Editing a minibinder against a bacterial MerR family transcriptional regulator

Target, a MerR family transcriptional regulator (possibly a single domain): MDTELIIFNEYCQKSHTDPTFIISLEEGGLIEIRTVDGERYLLASQLRELERYSHLYYDLSINIEGIDAIHHMLERMERLQQEVSFLRRQLRRFQTKDDFFQEEY

Starting binder: SSDAEQLAEIAEGLDRIFDSDEDPEVLLDRAKDYLRDKAREYLRSGEKVSKNVLRVMLAFLQELGPDQEGLDEVRELIAQ

Co-folded model of the target and the binder:
Amino acid sequence: MDTELIIFNEYCQKSHTDPTFIISLEEGGLIEIRTVDGERYLLASQLRELERYSHLYYDLSINIEGIDAIHHMLERMERLQQEVSFLRRQLRRFQTKDDFFQEEY
Amino acid sequence: SSDAEQLAEIAEGLDRIFDSDEDPEVLLDRAKDYLRDKAREYLRSGEKVSKNVLRVMLAFLQELGPDQEGLDEVRELIAQ
């Protein structure tokens, strides 16, 4: 999906979300608020992530600091998974396709 | 203790693992073991743990990759 913009104030009204919560997320680098011609917008591509943060905050009572810590830890895990996947792909390039003679290291 | 304190403890334990000088695959396995051991400790001790904390543990386990045993143990705690 191409980058679509959602009017910030309309999103907050429809989702019953406190604008200060979303501004706090943006200040923490967790989402982007884009300003075009003086009007604030949210990226449609970020809505799934924003709804997850809103769920953590409103439904699970996890504060902004906790949401940031969760994001940071998930990001570290994702980077490690990417590194493992890269290394496994490189290993496979040098191994035969015949499993009968191969052992994992 | 509060949700924030329990989450900080879990995050600190994971940070210590990830800061270790080990291969990335070993670090991921140790993180899975750590979270699974925490879940087993809660089950054995009967300690009440907030569903907020358990759902965060589940998110971590899901991100770490396939570990059905760890996922099942955390899901069991949430169902209690």

All structures and binding outcomes here are computed predictions, and none comes from a laboratory measurement.

1. What do F60L and E63M, both in the binder's third helix, do to the starting design? Result: predicted binding is about the same, so the starting design remains the current lead. Binder F60 lies against target I70, M73, L74 and M77, whereas leucine here reaches only M77. Methionine at 63 keeps contact with target L74 and M77, removes a negative charge near E78 and adds a backbone hydrogen bond to Q81. The losses and gains may offset each other.

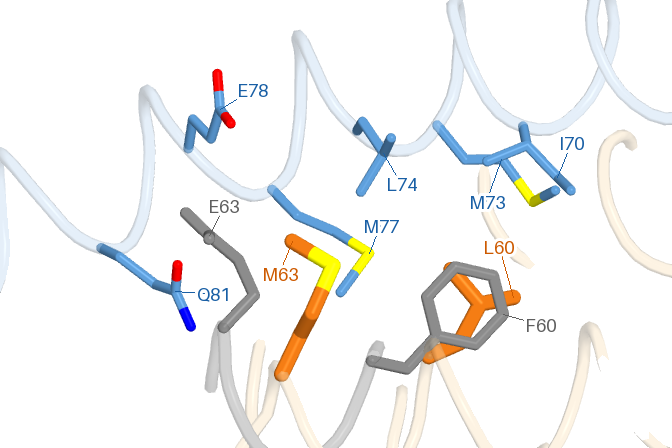
F60L and E63M beside target I70, M73, L74 and M77, with old side chains gray, new ones orange and target residues blue. These views use one predicted model apiece and draw its polar contacts as dashes; the text follows the consensus of the predictions, so the two can differ.

2. What happens with A11V in the first helix and L27K in the second? Result: predicted binding is stronger, and this variant becomes the current lead. Binder A11 only grazes target M73, while the larger valine rests on both A69 and M73. Lysine at 27 meets target L80, as leucine did. The added nonpolar contact at 11 is a plausible explanation, but neither edit is tested alone.

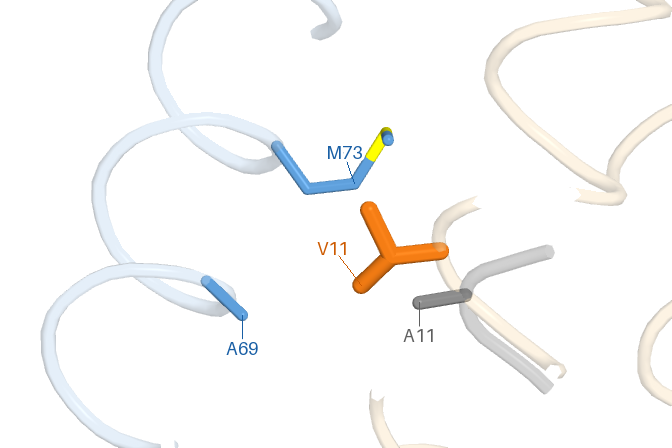
A11V beside target A69 and M73.

3. How does F18W, a larger aromatic side chain in the first helix, fare? Result: the variant is predicted to bind more weakly and is set aside. Tryptophan touches the same target residues as phenylalanine: M73, R76, M77 and L80. Binder F60, however, loses its contact with target M77. The larger ring may disturb neighboring packing without reaching anything new.

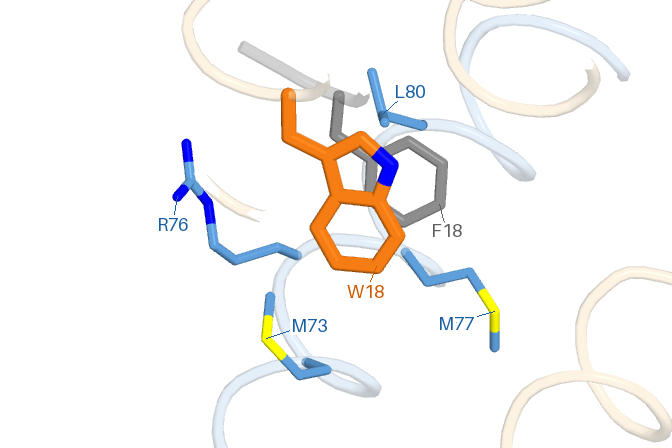
F18W among target M73, R76, M77 and L80.

4. What does F60L do by itself? Result: predicted binding is much stronger, and the edit joins the current lead. Leucine keeps target I70 and M73 while giving up L74 and M77. Elsewhere, binder L7 gains target A69, binder A59 gains target I70, and binder P24 replaces L28 against target V84. A smaller nonpolar side chain may let the helices settle more favorably. Variant 1 includes E63M and lacks A11V and L27K, so the value of F60L appears to depend on its surroundings.

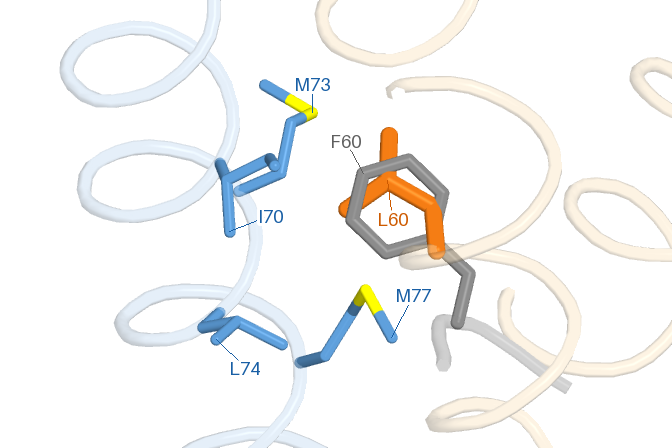
F60L with target I70, M73, L74 and M77.

5. What follows from L14S in the first helix? Result: predicted binding is weaker, and leucine stays. Serine still touches target M73, but a small polar group probably covers methionine less well than leucine does. Binder V11 picks up target A69 as binder L7 loses it, binder A59 leaves target I70, and binder D3 comes near the similarly charged target E65.

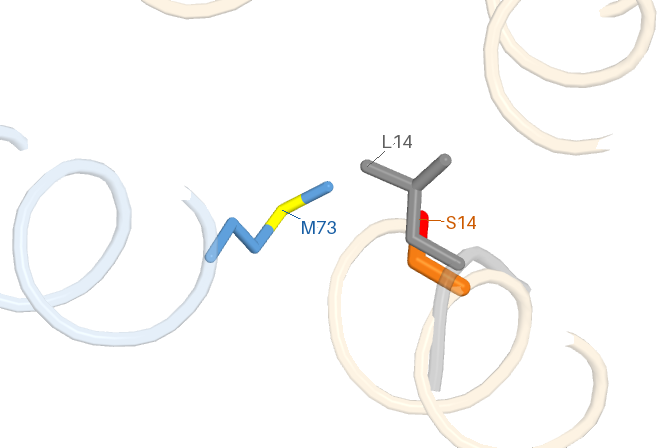
L14S next to target M73.

6. How do E25L in the second helix and R55H in the third affect the design? Result: it is predicted to bind more weakly, so neither edit is kept. Position 25 trades a salt bridge with target R88 for nonpolar contact with V84. Histidine at 55 touches target L60 and I62 but lacks arginine's hydrogen bond to the backbone of target S61. Either lost polar interaction could account for the decline.

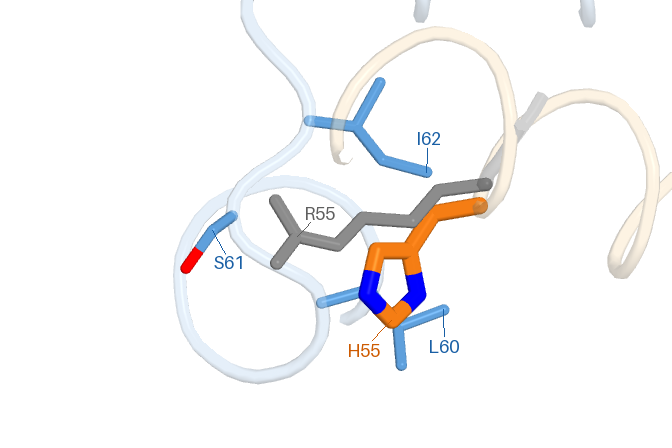
R55H near target L60, S61 and I62.

7. What comes of pairing N52S and L60A in the third helix? Result: predicted binding is far weaker, and the current lead stands. Before the edits, binder N52 hydrogen bonds to the backbone and side chain of target N63, and binder L60 sits against target I70 and M73. The variant cannot be placed reliably on the target, so its contacts are unknown. Shortening both side chains plausibly removes polar and nonpolar support together.

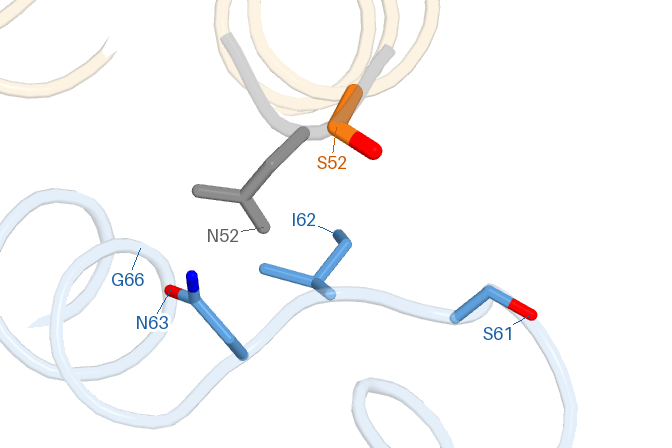
N52S near target S61, I62, N63 and G66, with the variant overlaid on the earlier design's pose.

8. What about I10V and D15E, both in the first helix? Result: predicted binding is essentially unchanged, and the edits are not carried forward. Neither side chain at 10 makes a lasting target contact. Binder D15 hydrogen bonds to target H72 and forms a salt bridge with R76, whereas the longer glutamate lies against target M73. The contacts do not explain why this exchange costs so little.

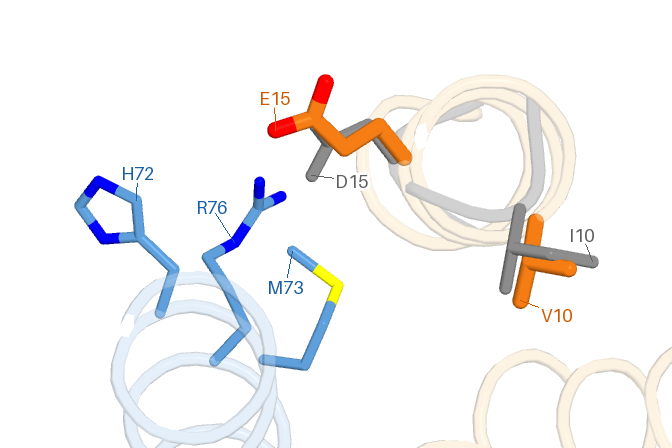
D15E and I10V with target H72, M73 and R76.

9. How does the design respond to V56E in the third helix? Result: it is predicted to bind far more weakly, and valine is retained. Binder V56 fits against target G66 and I70, a patch whose side chains offer no partner for a charge. With glutamate, no dependable bound arrangement emerges. The cost of burying a longer, charged side chain there is a likely reason.

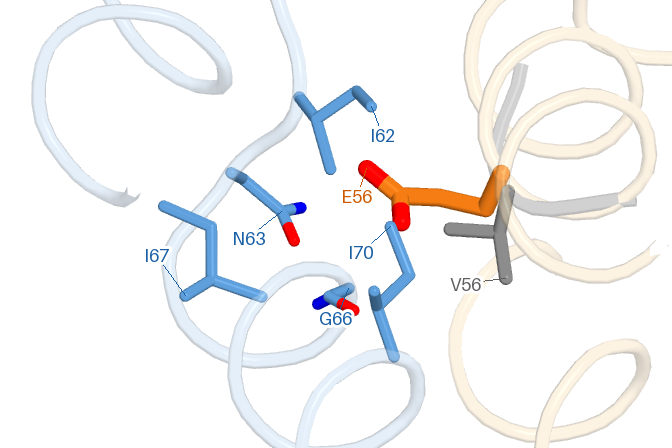
V56E near target G66, I67 and I70, with the variant superimposed on the earlier design's pose.

10. What is the effect of L14F together with R55D? Result: predicted binding is much weaker, and both edits are dropped. Phenylalanine at 14 adds target M77 to its contact with M73, but binder F18 loses target M73, and binder L7 and P24 also lose packing. Aspartate at 55 gives up arginine's hold on target S61 and I62 and finds no steady replacement. Crowding in the first helix and release of the target loop could both contribute.

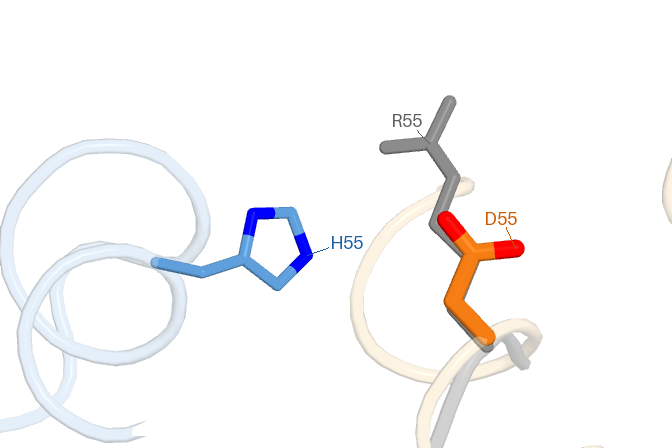
Binder edit R55D with target H55, the old binder overlaid on the new pose.

11. Where do F18Y in the first helix and P24L in the second take the design? Result: the variant is predicted to bind much more weakly and is discarded. Tyrosine keeps target M73, R76 and L80 but loses M77. Leucine at 24 keeps target L80 and V84 and exchanges E83 for Q81, while binder K27 and L28 both come away from target L80. The added hydroxyl may suit this nonpolar patch poorly, or replacing proline may shift the second helix.

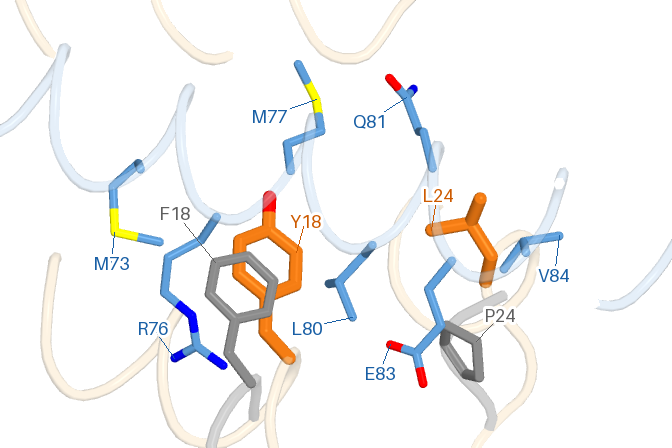
F18Y and P24L along target M73, R76, M77, L80, Q81, E83 and V84.

12. What do A4S in the first helix and E63Y in the third change? Result: predicted binding is stronger, and both enter the current lead. Alanine at 4 has no steady contact, while serine hydrogen bonds to target E65. Tyrosine at 63 keeps target L74 and M77 and rests against E78, where glutamate brought two negative charges together. Either change could outweigh the accompanying drawbacks: binder D3 nears target E65, and binder A59 slips from target I70.

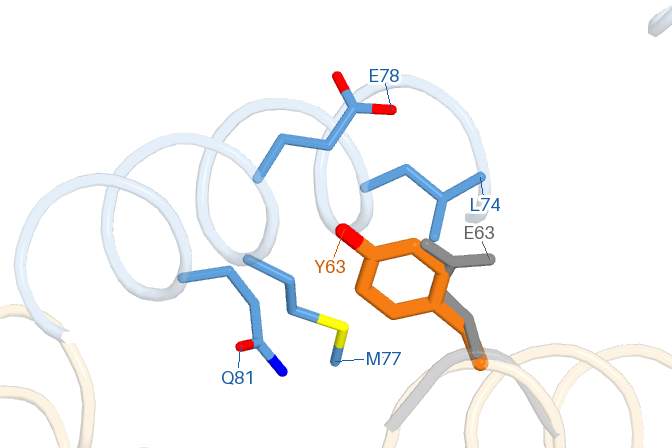
E63Y beside target L74, M77, E78 and Q81.

13. How does E25L fare alongside A59G in the third helix? Result: predicted binding is far weaker, leaving the current lead in place. The salt bridge from binder E25 to target R88 disappears, and leucine only brushes V84 and R88. Glycine loses alanine's light touch on target I70, which binder L60 also leaves. Glycine may loosen the helix, and a second decline with E25L suggests the salt bridge matters, though neither edit is isolated.

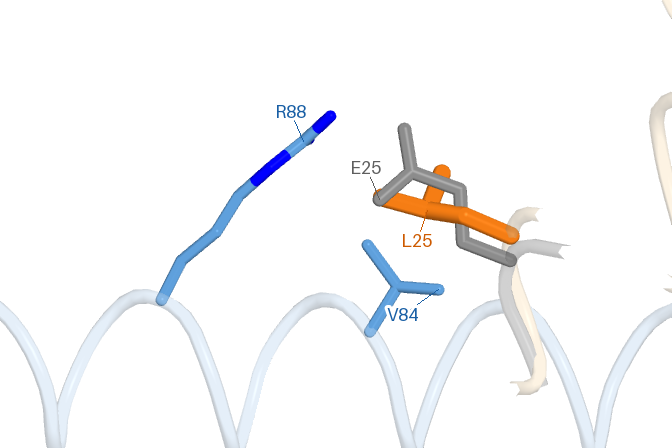
E25L with target V84 and R88.

14. What happens when L7A accompanies D15E in the first helix? Result: this variant is predicted to bind far more weakly and is not kept. Binder L7 lies against target E65, but alanine makes no steady contact, and the hydrogen bond from binder S4 to that glutamate goes too. Position 15 again exchanges target H72 and R76 for M73. Since D15E is tolerated in variant 8, L7A is the likelier cause, although the backgrounds differ.

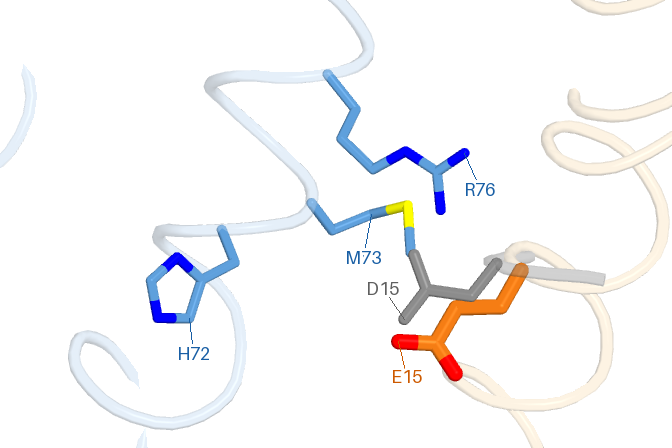
D15E near target H72, M73 and R76.

15. What do S4G and L60S do together? Result: predicted binding is much weaker, so the current lead is unchanged. Glycine at 4 lacks the hydroxyl of serine, and the hydrogen bond to target E65 is lost. Binder L60 covers target I70, M73 and M77, while serine only skims the two methionines. Binder F18 and L28 lose contact with target M73 and M77, respectively, suggesting that the nonpolar center of the interface loosens.

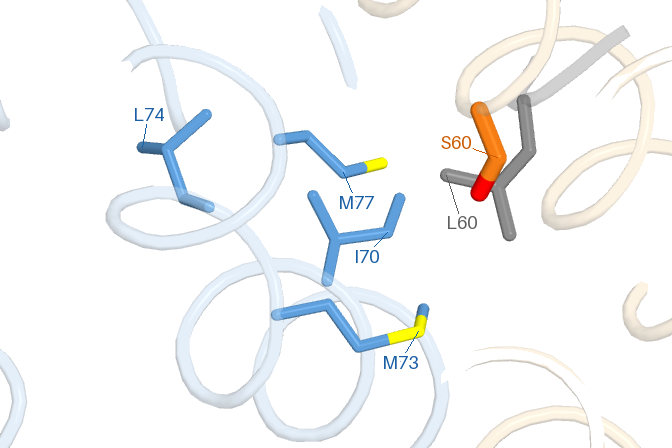
L60S facing target I70, M73, L74 and M77.

16. How does the combination of V11D and A59L turn out? Result: the design is predicted to bind more weakly, and neither edit is adopted. Valine at 11 touches target A69; aspartate also reaches M73 and hydrogen bonds to H72, but binder D15 loses its own bond to that histidine. Leucine at 59 makes no steady contact where alanine grazed target I70. Binder L7 shifts from target E65 to I62, G66 and I70. A partly buried charge or a poorly fitting leucine may be responsible.

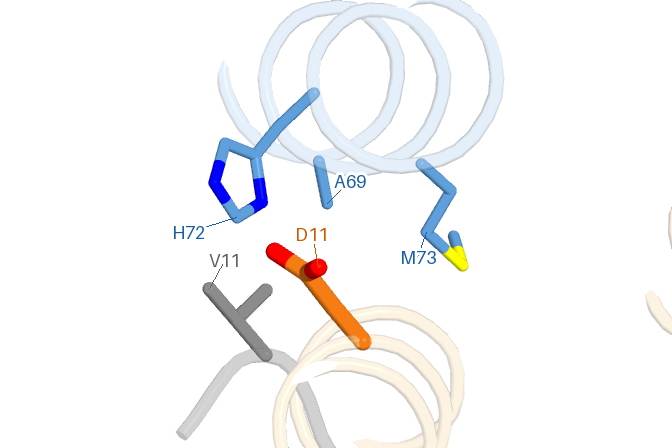
V11D beside target A69, H72 and M73.

17. What is the outcome of L7V and L60I, which keep both positions nonpolar? Result: predicted binding is weaker, and both leucines stay. Valine at 7 only just reaches target E65 and A69, where leucine rested on E65. Isoleucine at 60 holds target M73 and M77 but loses I70, which binder A59 now contacts. Reach and branching appear to matter at one or both positions.

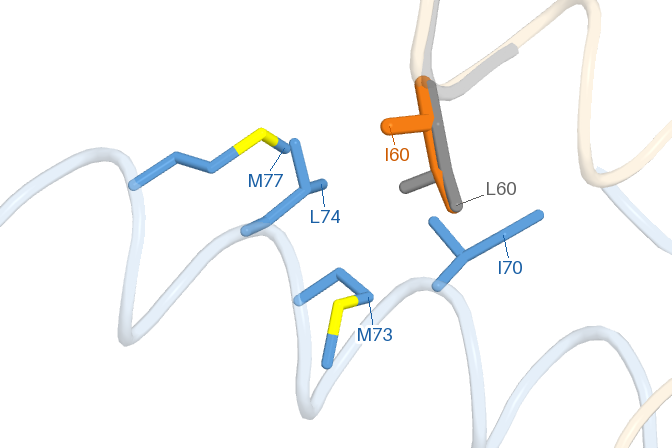
L60I with target I70, M73, L74 and M77.

18. What follows from S2T, in the loop at the binder's N-terminus, and A59V? Result: the variant is predicted to bind more tightly and becomes the current lead. Position 2 has no steady target contact before or after. Valine at 59 settles against target L56 and I70, where alanine only grazed I70. Filling that space is the likelier source of the gain, although A59V is not tested alone. Leucine makes no such contacts in variant 16, so shape seems to count as well as size.

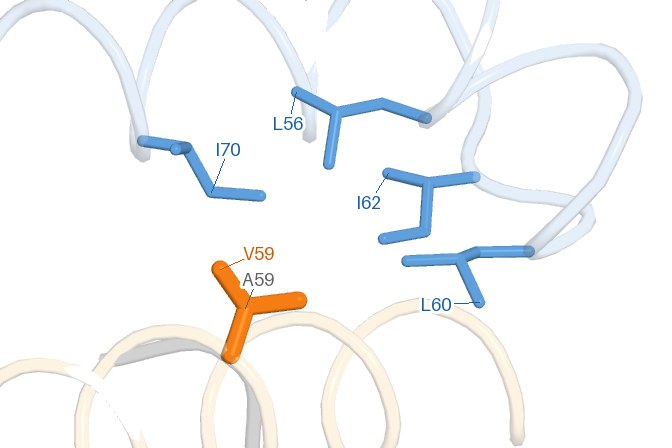
A59V among target L56, L60, I62 and I70.

Variant 18 is the best design overall and is predicted to bind far more tightly than the starting binder. It carries S2T, A4S, A11V, L27K, A59V, F60L and E63Y.

Final binder: STDSEQLAEIVEGLDRIFDSDEDPEVKLDRAKDYLRDKAREYLRSGEKVSKNVLRVMLVLLQYLGPDQEGLDEVRELIAQ

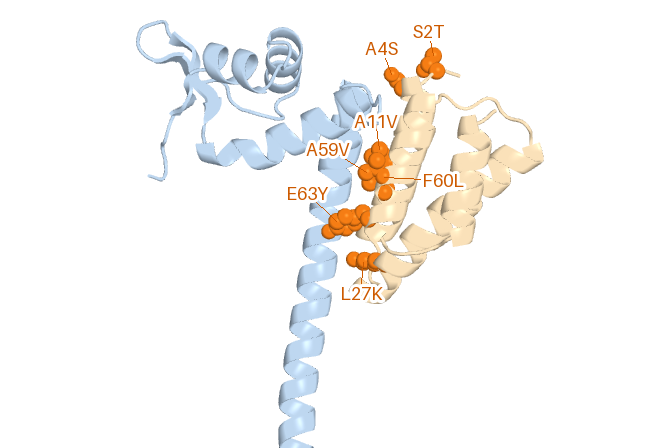
The whole final complex, with the target pale blue, the binder pale orange and side chains that differ from the start as orange spheres.

What does this target want from a binder? The predictions favor well-fitted nonpolar side chains along the helical stripe formed by target I70, M73, L74, M77 and L80. Binder L14, F18, L28, V56, V59, L60 and L64 cover this stripe, with P24 and L7 extending the contact at either end. Fit appears more important than bulk: phenylalanine is preferred to tryptophan at 18, and leucine to phenylalanine at 60 when that edit is made alone.

Around this center, the predictions favor designs with matched polar partners. Binder S4 hydrogen bonds to target E65, while binder N52 and R55 hold the target loop from S61 to N63. Binder D15 and D19 pair with target R76, although the D15 pairing seems dispensable in one variant, and binder E25 pairs with target R88. At binder 63, the favored design places an uncharged tyrosine beside acidic target E78.

The predictions argue against glutamate at binder 56, serine at 14 and tryptophan at 18, each tested singly. With less certainty, because the edits come in pairs, they also disfavor shortening L7, N52 or L60, replacing E25 or R55, and placing aspartate at 11 or glycine at 59 in the binder.